Changes to a minibinder against a GCN5-related N-acetyltransferase

The target was a GCN5-related N-acetyltransferase from Alteromonadales, possibly a single domain of it.

Target sequence: MLTNKWGSAPDLKWWRFDALDVHQLYAVLRLREQVFMLEQNSLYEELDNLDQQSEHLLATADGELMGYLRLLAPAVGPVKLGRIVLAKAARGTGLGPTLIREGLARAASQYPSRPVKISAQLALKDYYGQFGFVGTSEPYDDGGVLHLDMVKAAE

Starting binder sequence: MLVRRFGGNLTEEDKEALREAADFVERVLKKGGLSSEDFRRLGDLAEQLREIADAENTDEETVKQAENLLRGIDYIIEKYLSR

Predicted complex (target, then binder):
């Protein structure tokens, strides 16, 4: 047996919503629920009716979903990256940065004139800074934790 | 500063600081949740560790330890990436 964390490097692929099969969609929604709501003990509207118009980055290894990122391009304004999530086993392995860089590359390719926006916890400002994001709002309270909007300018 | 670039006592001080950071990261991992202060301190540590890992003339063992701690911090914080 080789020593890597899932037997092989994760495969990353972009999907339109209508191209996801039901098993892929279930895996994505299950992972988002597990991490954003169950692991974080947080109740909110996770299914926000924006998945249908979004692009979906799935990272899989050996048939298992290891990571995910959602790209949303509203009619006006910045392209948004969100729902950035890793299975517990994939954390600390480099997949997080890989997902973010791939999301940025997709945005630059598909929406070259538009900046990219995220909503980040204030404590992660420098983490996102390594990818070229800069804070663009005053800190604001969201559920008792300071957040800020961060934007990477169009290239 | 310059003294840290030549090893010796400063290399041992770097190792001690990294050991203290490792103890904090391990405690955070074990308790299963972050307070606001834990979260802030992890962010500060990650910035410091990146500076150590990227600095010229930091010895190889210290760079490796800083990188290992960064992976541990990433493990913790990657639960909280942008929704």
């Amino acid at each position: 047996m080789l020593t890597n964390k899932w037997g092989s490097a994760p495969d990353l692929k972009w999907w339109r919503f209508d191209a996801l099969d039901v098993h892929q969609l279930y895996a994505v929604l299950r992972l988002r629920e597990q991490v954003f709501m169950l692991e974080q003990n947080s109740l909110y509207e996770e299914l926000d009716n924006l998945d249908q118009q979004s692009e979906h980055l799935l990272a899989t290894a050996d048939g298992e979903l290891m990571g995910y990122l959602r790209l949303l391009a509203p009619a006006v304004g910045p392209v948004k990256l969100g729902r950035i999530v890793l299975a517990k086993a994939a954390r600390g392995t480099g997949l997080g940065p890989t997902l973010i860089r791939e999301g940025l590359a997709r945005a630059a390719s598909q929406y070259p004139s538009r900046p990219v926006k995220i909503s980040a916890q204030l404590a992660l400002k420098d983490y996102y800074g390594q990818f070229g994001f800069v804070g663009t709002s005053e800190p604001y309270d969201d559920g008792g934790v300071l957040h800020l909007d961060m934007v990477k300018a169009a290239e | 500063m310059l003294v840290r670039r030549f090893g010796g006592n400063l290399t041992e001080e770097d190792k001690e600081a990294l050991r203290e950071a490792a103890d904090f990261v391990e405690r955070v991992l074990k308790k299963g949740g972050l307070s606001s202060e834990d979260f802030r301190r992890l962010g500060d540590l990650a910035e410091q560790l990146r500076e150590i890992a990227d600095a010229e003339n930091t010895d190889e063992e210290t760079v490796k330890q800083a990188e290992n701690l960064l992976r541990g911090i990433d493990y913790i914080i990657e639960k909280y990436l942008s929704r």

All structures and outcomes described here were computed by a model, and none was measured in an experiment.

The first design, R50V/L81V, was predicted to bind far worse than the starting binder and was set aside. Binder L81, in the C-terminal tail, had rested against target I84 and Y127, while R50 in helix 2 only grazed target Q130. Valine may have been too short to fill the leucine's hydrophobic site, but the variant could not be placed reliably on the target.

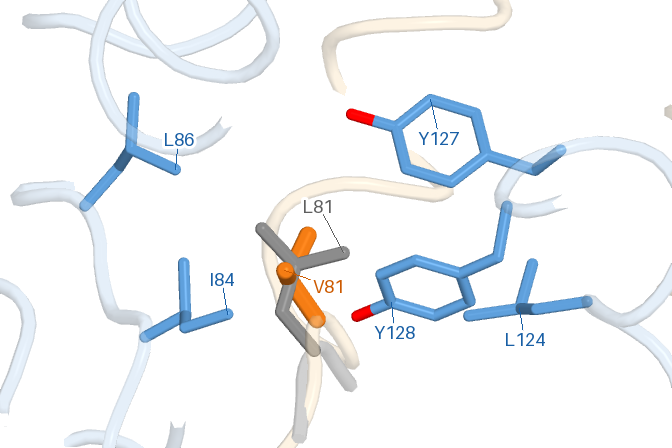
L81V beside target I84, L86 and Y127, with the old side chain gray, the new one orange and target residues blue. These views use one predicted model apiece and draw its polar contacts as dashes; the discussion ignores those that don't recur across predictions.

R40F/K64E/I77M was predicted to bind better and became the best design so far. In binder helix 2, R40 had made no lasting contact, whereas F40 lay against target L122 and A123, a nonpolar patch that plausibly suited the ring. In helix 3, M77 kept the contact with target L124, and position 64 stayed out of the interface. Binder E78 also gained packing and a hydrogen bond with target Y127, and binder E47 met target D126. No single change could be credited.

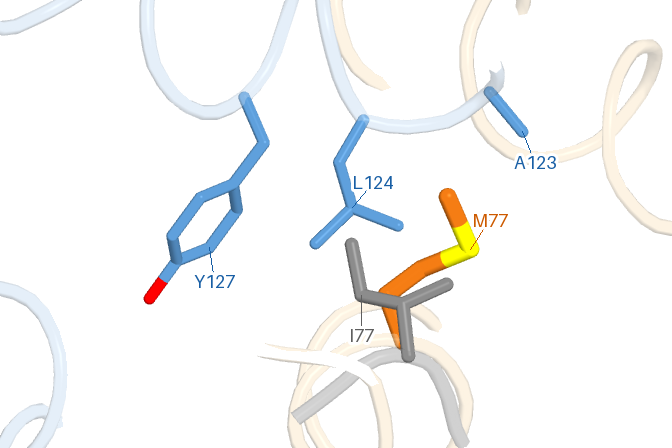
I77M with target A123, L124 and Y127.

F40I/Y80H was predicted to be damaging. Isoleucine lost the phenylalanine's hold on target L122 and A123, suggesting that hydrophobicity without reach was insufficient. In the binder's tail, Y80 had touched target Q40 and Q121; histidine added a hydrogen bond to Q121 but gave up Q40.

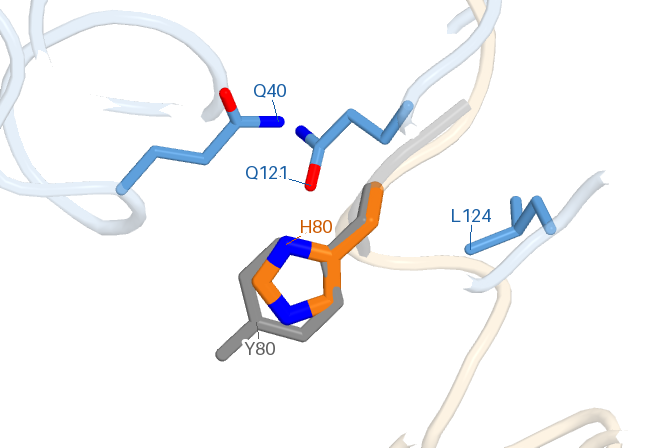
Y80H with target Q40, Q121 and L124.

With L2S/D74E/M77I, the design was predicted to bind worse. Binder position 2 remained uninvolved, and position 74 in helix 3 only skimmed the surface around target G92. The restored I77 touched target L124 and Y127, but binder F40 lost target L122, binder E47 lost its packing against target D126, and binder E78 lost its hydrogen bond to Y127. Flexible methionine may have let the helices settle more favorably than branched isoleucine did.

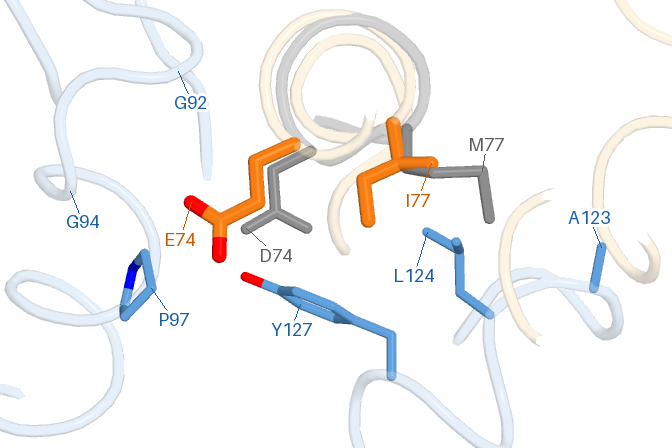
M77I and D74E with target G92, P97, L124 and Y127.

F40E/L81I was predicted to be severely damaging. No dependable complex emerged, so only the old contacts offered clues. Glutamate put a charge where binder F40 had met nonpolar target L122 and A123. Isoleucine, like valine earlier, branches close to the backbone and may have fitted poorly where binder L81 had nestled among target I84, L86 and Y127.

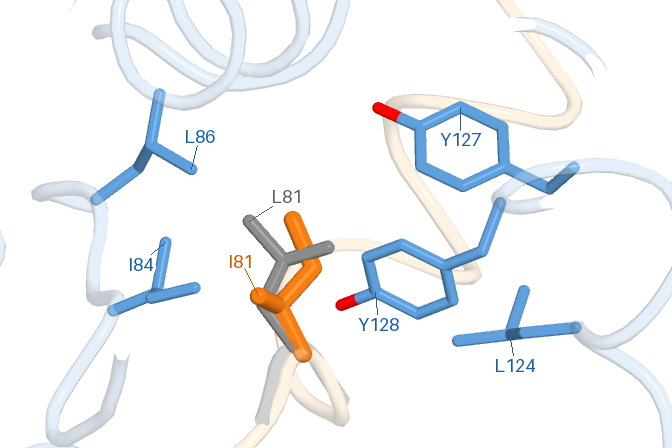
L81I with target I84, L86 and Y127.

The K79L/L81R design was predicted to bind far worse, and its position on the target was uncertain. Binder K79, at the end of helix 3, had lain along target E39, Q40 and R91 and donated a hydrogen bond to the E39 backbone, which a leucine side chain cannot do. Arginine at binder position 81 brought charge to a hydrophobic site. Either mismatch could have been responsible.

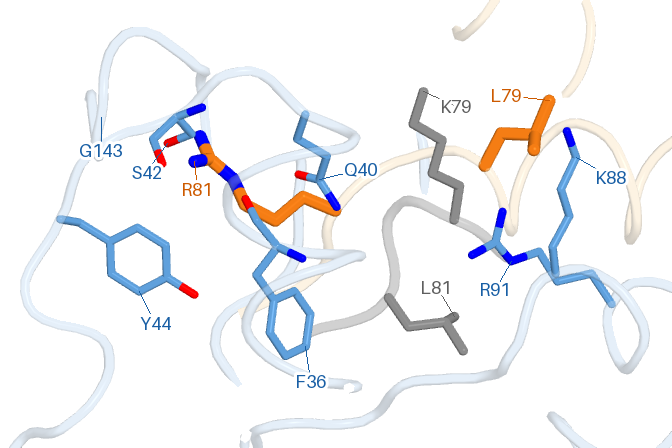
L81R and K79L laid onto the earlier design's pose, with target F36, Q40, Y44 and R91.

Far worse binding was also predicted for E78D/S82D, which had no trustworthy bound arrangement. Binder E78 in helix 3 had stretched across target L86, R91 and Y127, hydrogen bonding to Y127 and the G92 backbone; aspartate may have fallen short. Binder S82 in the tail had hydrogen bonded to target Y128 and the S119 backbone, a setting probably better suited to a neutral hydroxyl than a carboxylate.

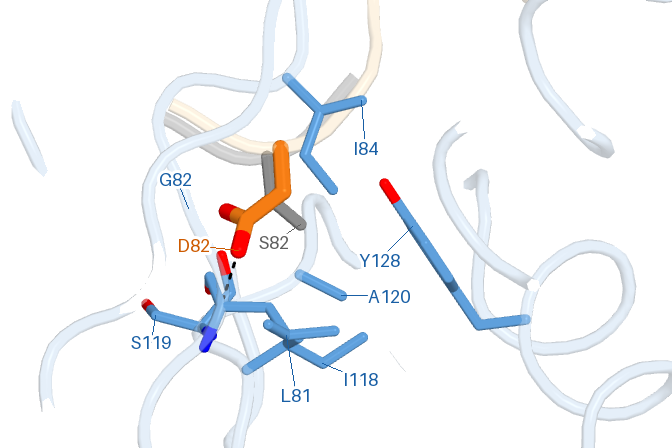
S82D with target I84, S119 and Y128.

F40L/K79H/R83Y was predicted to bind worse. Binder L40 kept target A123 but no longer reached L122. H79 retained the lysine's neighbors, hydrogen bonding to the side chain of target E39 instead of its backbone. At the binder's C-terminus, Y83 preserved packing with target F36 and Y44 and backbone pairing with target R83, while exchanging a hydrogen bond to target S42 for one to D142. Gains elsewhere, including a salt bridge from binder R50 to target D126, apparently did not compensate.

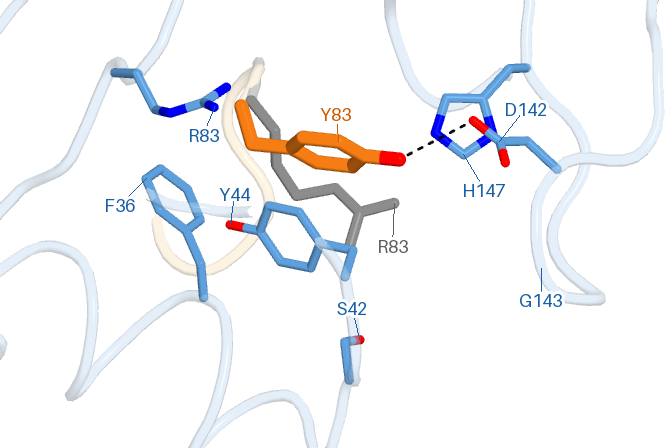
R83Y with target F36, S42, Y44 and D142.

R71K/E78A was predicted to be highly damaging and left the binding mode unresolved. Binder R71 in helix 3 had touched target G92. Alanine at binder position 78 could supply neither the glutamate's hydrogen bonds to target G92 and Y127 nor its long packing surface. That seemed the likelier cause, although the changes were not separated.

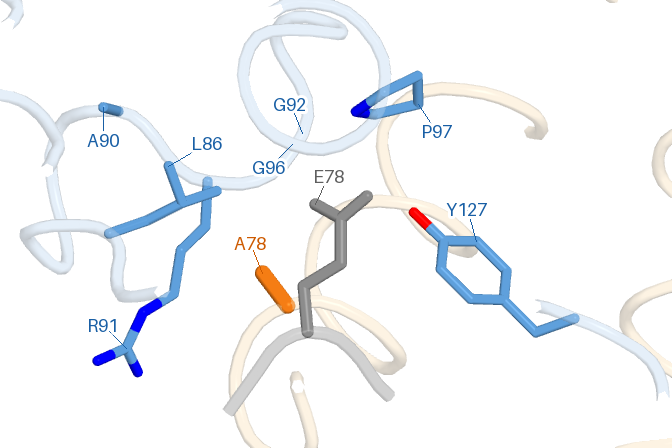
E78A with target L86, R91, G92 and Y127.

Y75D/R83Y was predicted to bind far worse, with no reliable placement. The ring of binder Y75 in helix 3 had leaned on target K88 and R91. Aspartate complements their charge but offers little surface to their long side chains. Since R83Y had allowed a defined complex before, albeit with different companions, suspicion fell mainly on Y75D.

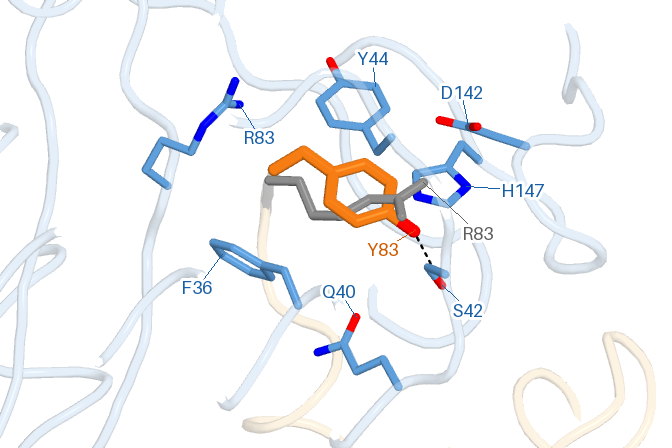
R83Y with target F36, Q40, S42 and Y44.

For R50T/R83V, the prediction was much worse binding. Binder V83 kept its backbone pairing and its contact with target F36, but lost the arginine's packing with target Y44 and hydrogen bond to S42. In helix 2, T50 no longer reached target Q130, and binder F40 and E47 lost their packing too. The shorter side chains seemed to loosen both the tail and the helix.

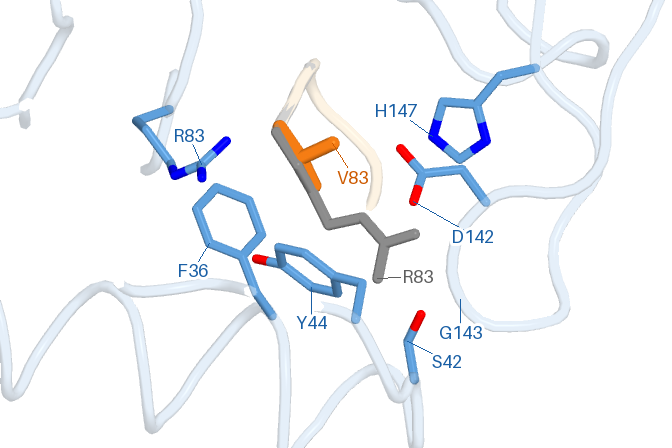
R83V with target F36, S42 and Y44.

D44E/E47K was predicted to be advantageous, and both changes were carried forward in the best design so far. Both helix 2 positions had held a negative charge near target D126. Binder E44 still did, but K47 lay against D126 with a complementary charge, and binder R50 gained a hydrogen bond to the D126 backbone. Reduced repulsion was a plausible explanation, though no salt bridge appeared.

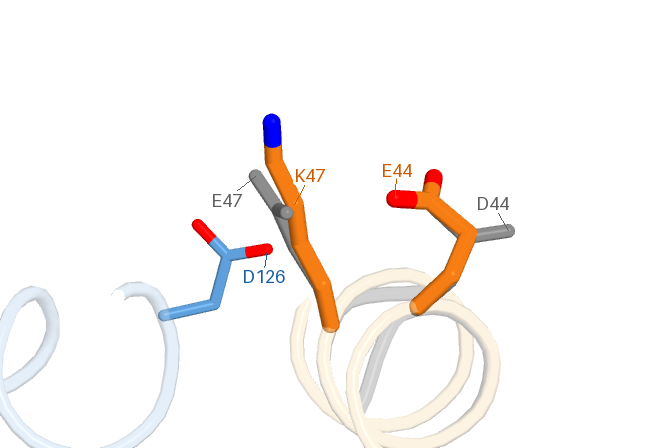
E47K and D44E with target D126.

E44K/R50S was predicted to bind worse. Binder K44 removed the remaining like charge and touched target D126, but S50 lost the arginine's hydrogen bond to that residue and only brushed target Q130. Binder K47 shifted from D126 to target G129, Y75 left target K88, and E78 lost its hydrogen bond to target Y127. These losses may have outweighed any electrostatic benefit.

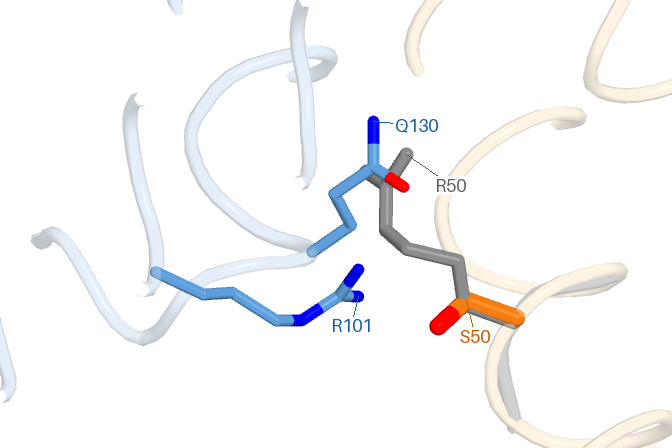
R50S with target R101 and Q130, the old binder laid onto the new pose.

The combination R27E/F40R/K47E was predicted to be damaging. Position 27 in binder helix 1 had no stable target partner in either form. The other changes restored starting residues: R40 gave up target L122 and A123, and E47 returned a negative charge to the vicinity of target D126, whose backbone lost its bond to binder R50. This supported the earlier readings of F40 and K47 without distinguishing their contributions.

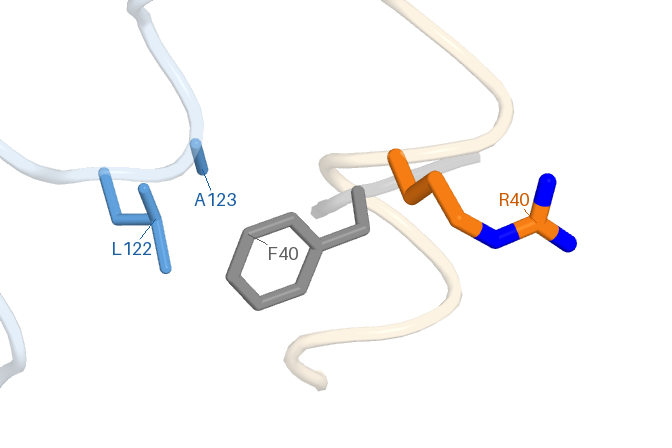
F40R with target L122 and A123.

F24I/D54E was predicted to bind better and became the best design so far. Neither position 24 in binder helix 1 nor position 54 in helix 2 engaged the target steadily, before or after. Binder F39 gained contact with target Q121, but the contacts did not clearly explain the improvement.

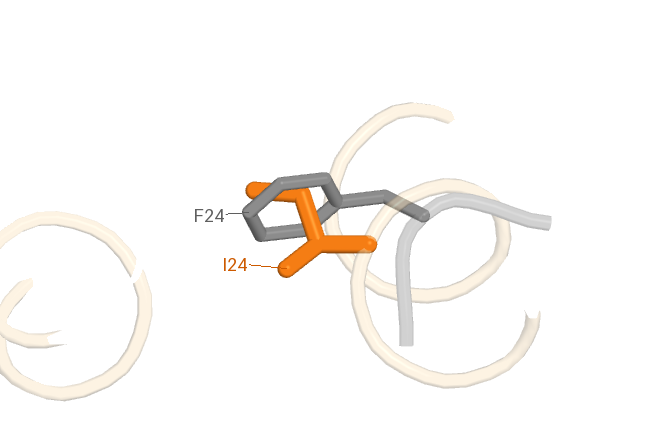
F24I, with no target residue near enough to be drawn.

Much worse binding was predicted for F39Y/D74N. Binder F39 in helix 2 had sat against target Q121, A123 and L124. Tyrosine hydrogen bonded to Q121 but packed only against A123, and the side chain of binder S82 lost its bond to target Y128. N74 remained as peripheral as the aspartate, so the added hydroxyl displacing the ring seemed the more likely cause.

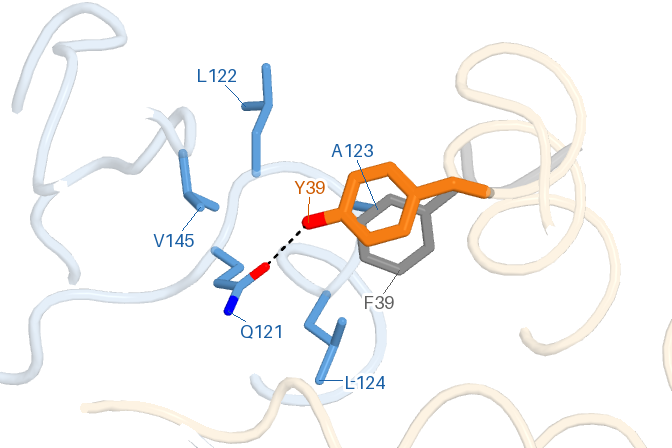
F39Y with target Q121, A123 and L124.

D74E/S82F was predicted to be strongly damaging. Binder E74 only grazed target G92. Binder F82 kept its backbone pairing and reached a hydrophobic pocket including target L81, I84, I100 and I118, but sacrificed the serine hydroxyl's bonds to target S119 and Y128. Binder R50, M77 and E78 also lost interactions, suggesting that accommodating the ring disturbed the wider interface.

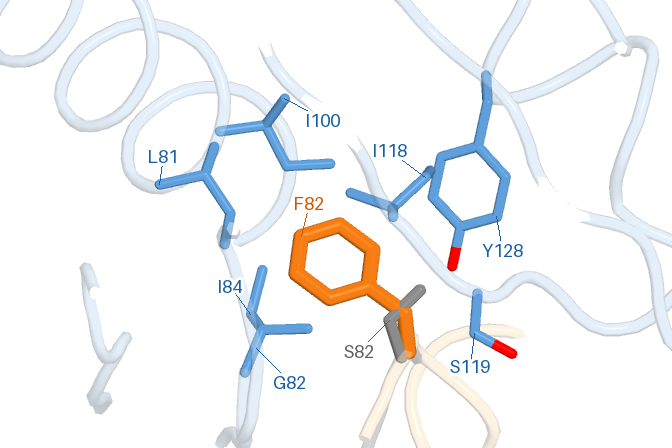
S82F with target I84, I100, I118, S119 and Y128.

F39Y/E78I/K79Q was predicted to bind far worse and yielded no convincing complex. Isoleucine could not make binder E78's hydrogen bonds to target G92 and Y127, glutamine removed binder K79's positive charge beside target E39, and F39Y again added a hydroxyl near target A123 and L124. Any of these could have contributed.

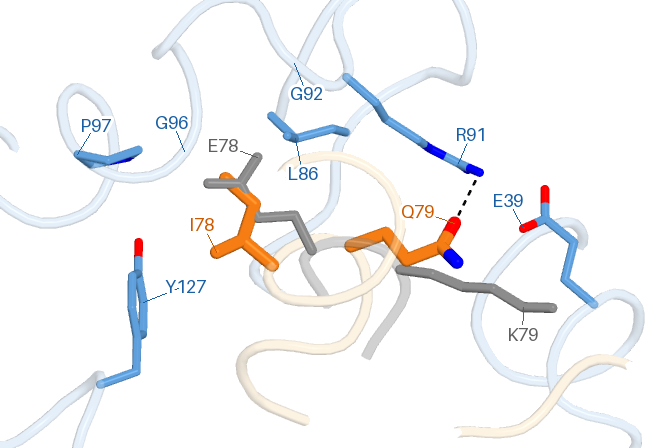
E78I and K79Q with target E39, R91, G92 and Y127.

The best design overall carried F24I/R40F/D44E/E47K/D54E/K64E/I77M and was predicted to bind far better than the starting binder.

Final sequence: MLVRRFGGNLTEEDKEALREAADIVERVLKKGGLSSEDFFRLGELAKQLREIAEAENTDEETVEQAENLLRGIDYIMEKYLSR

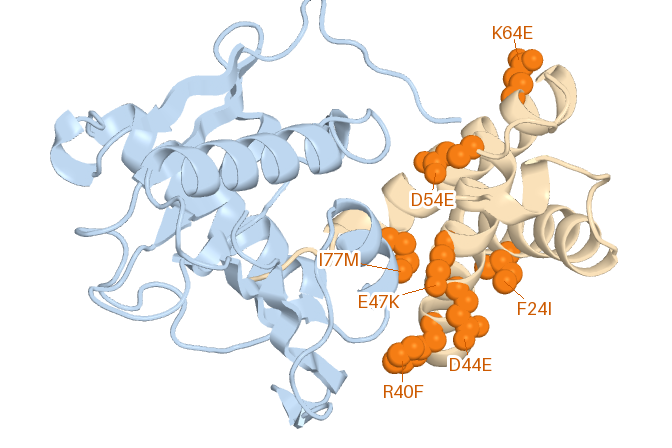
The whole final complex, with the target pale blue, the binder pale orange and side chains that differ from the start as orange spheres.

The predictions favored preserving the binder's tail and the end of helix 3, although changes always came in groups and individual preferences remain inferences. In the tail, that meant leucine at 81 against target I84, L86 and Y127, a small hydroxyl at 82 for target S119 and Y128, and arginine at 83 for target F36, S42 and Y44, with the backbone paired to the target strand at R83 and I84. Tyrosine at binder position 80 spanned target Q40 and Q121. In helix 3, the favored residues were an aromatic at 75 against target K88 and R91, methionine at 77 on target A123 and L124, glutamate at 78 reaching target G92 and Y127, and lysine at 79 beside target E39.

On binder helix 2, the predictions favored phenylalanines at 39 and 40 over target Q121 to L124, and long, positive side chains at 47 and 50 near target D126 and Q130. They disfavored designs that shortened binder E78 or R50, put a beta-branched or charged residue at 81, added bulk or charge at 82, placed valine at 83, added a hydroxyl at 39 or removed the ring at 40 or 75.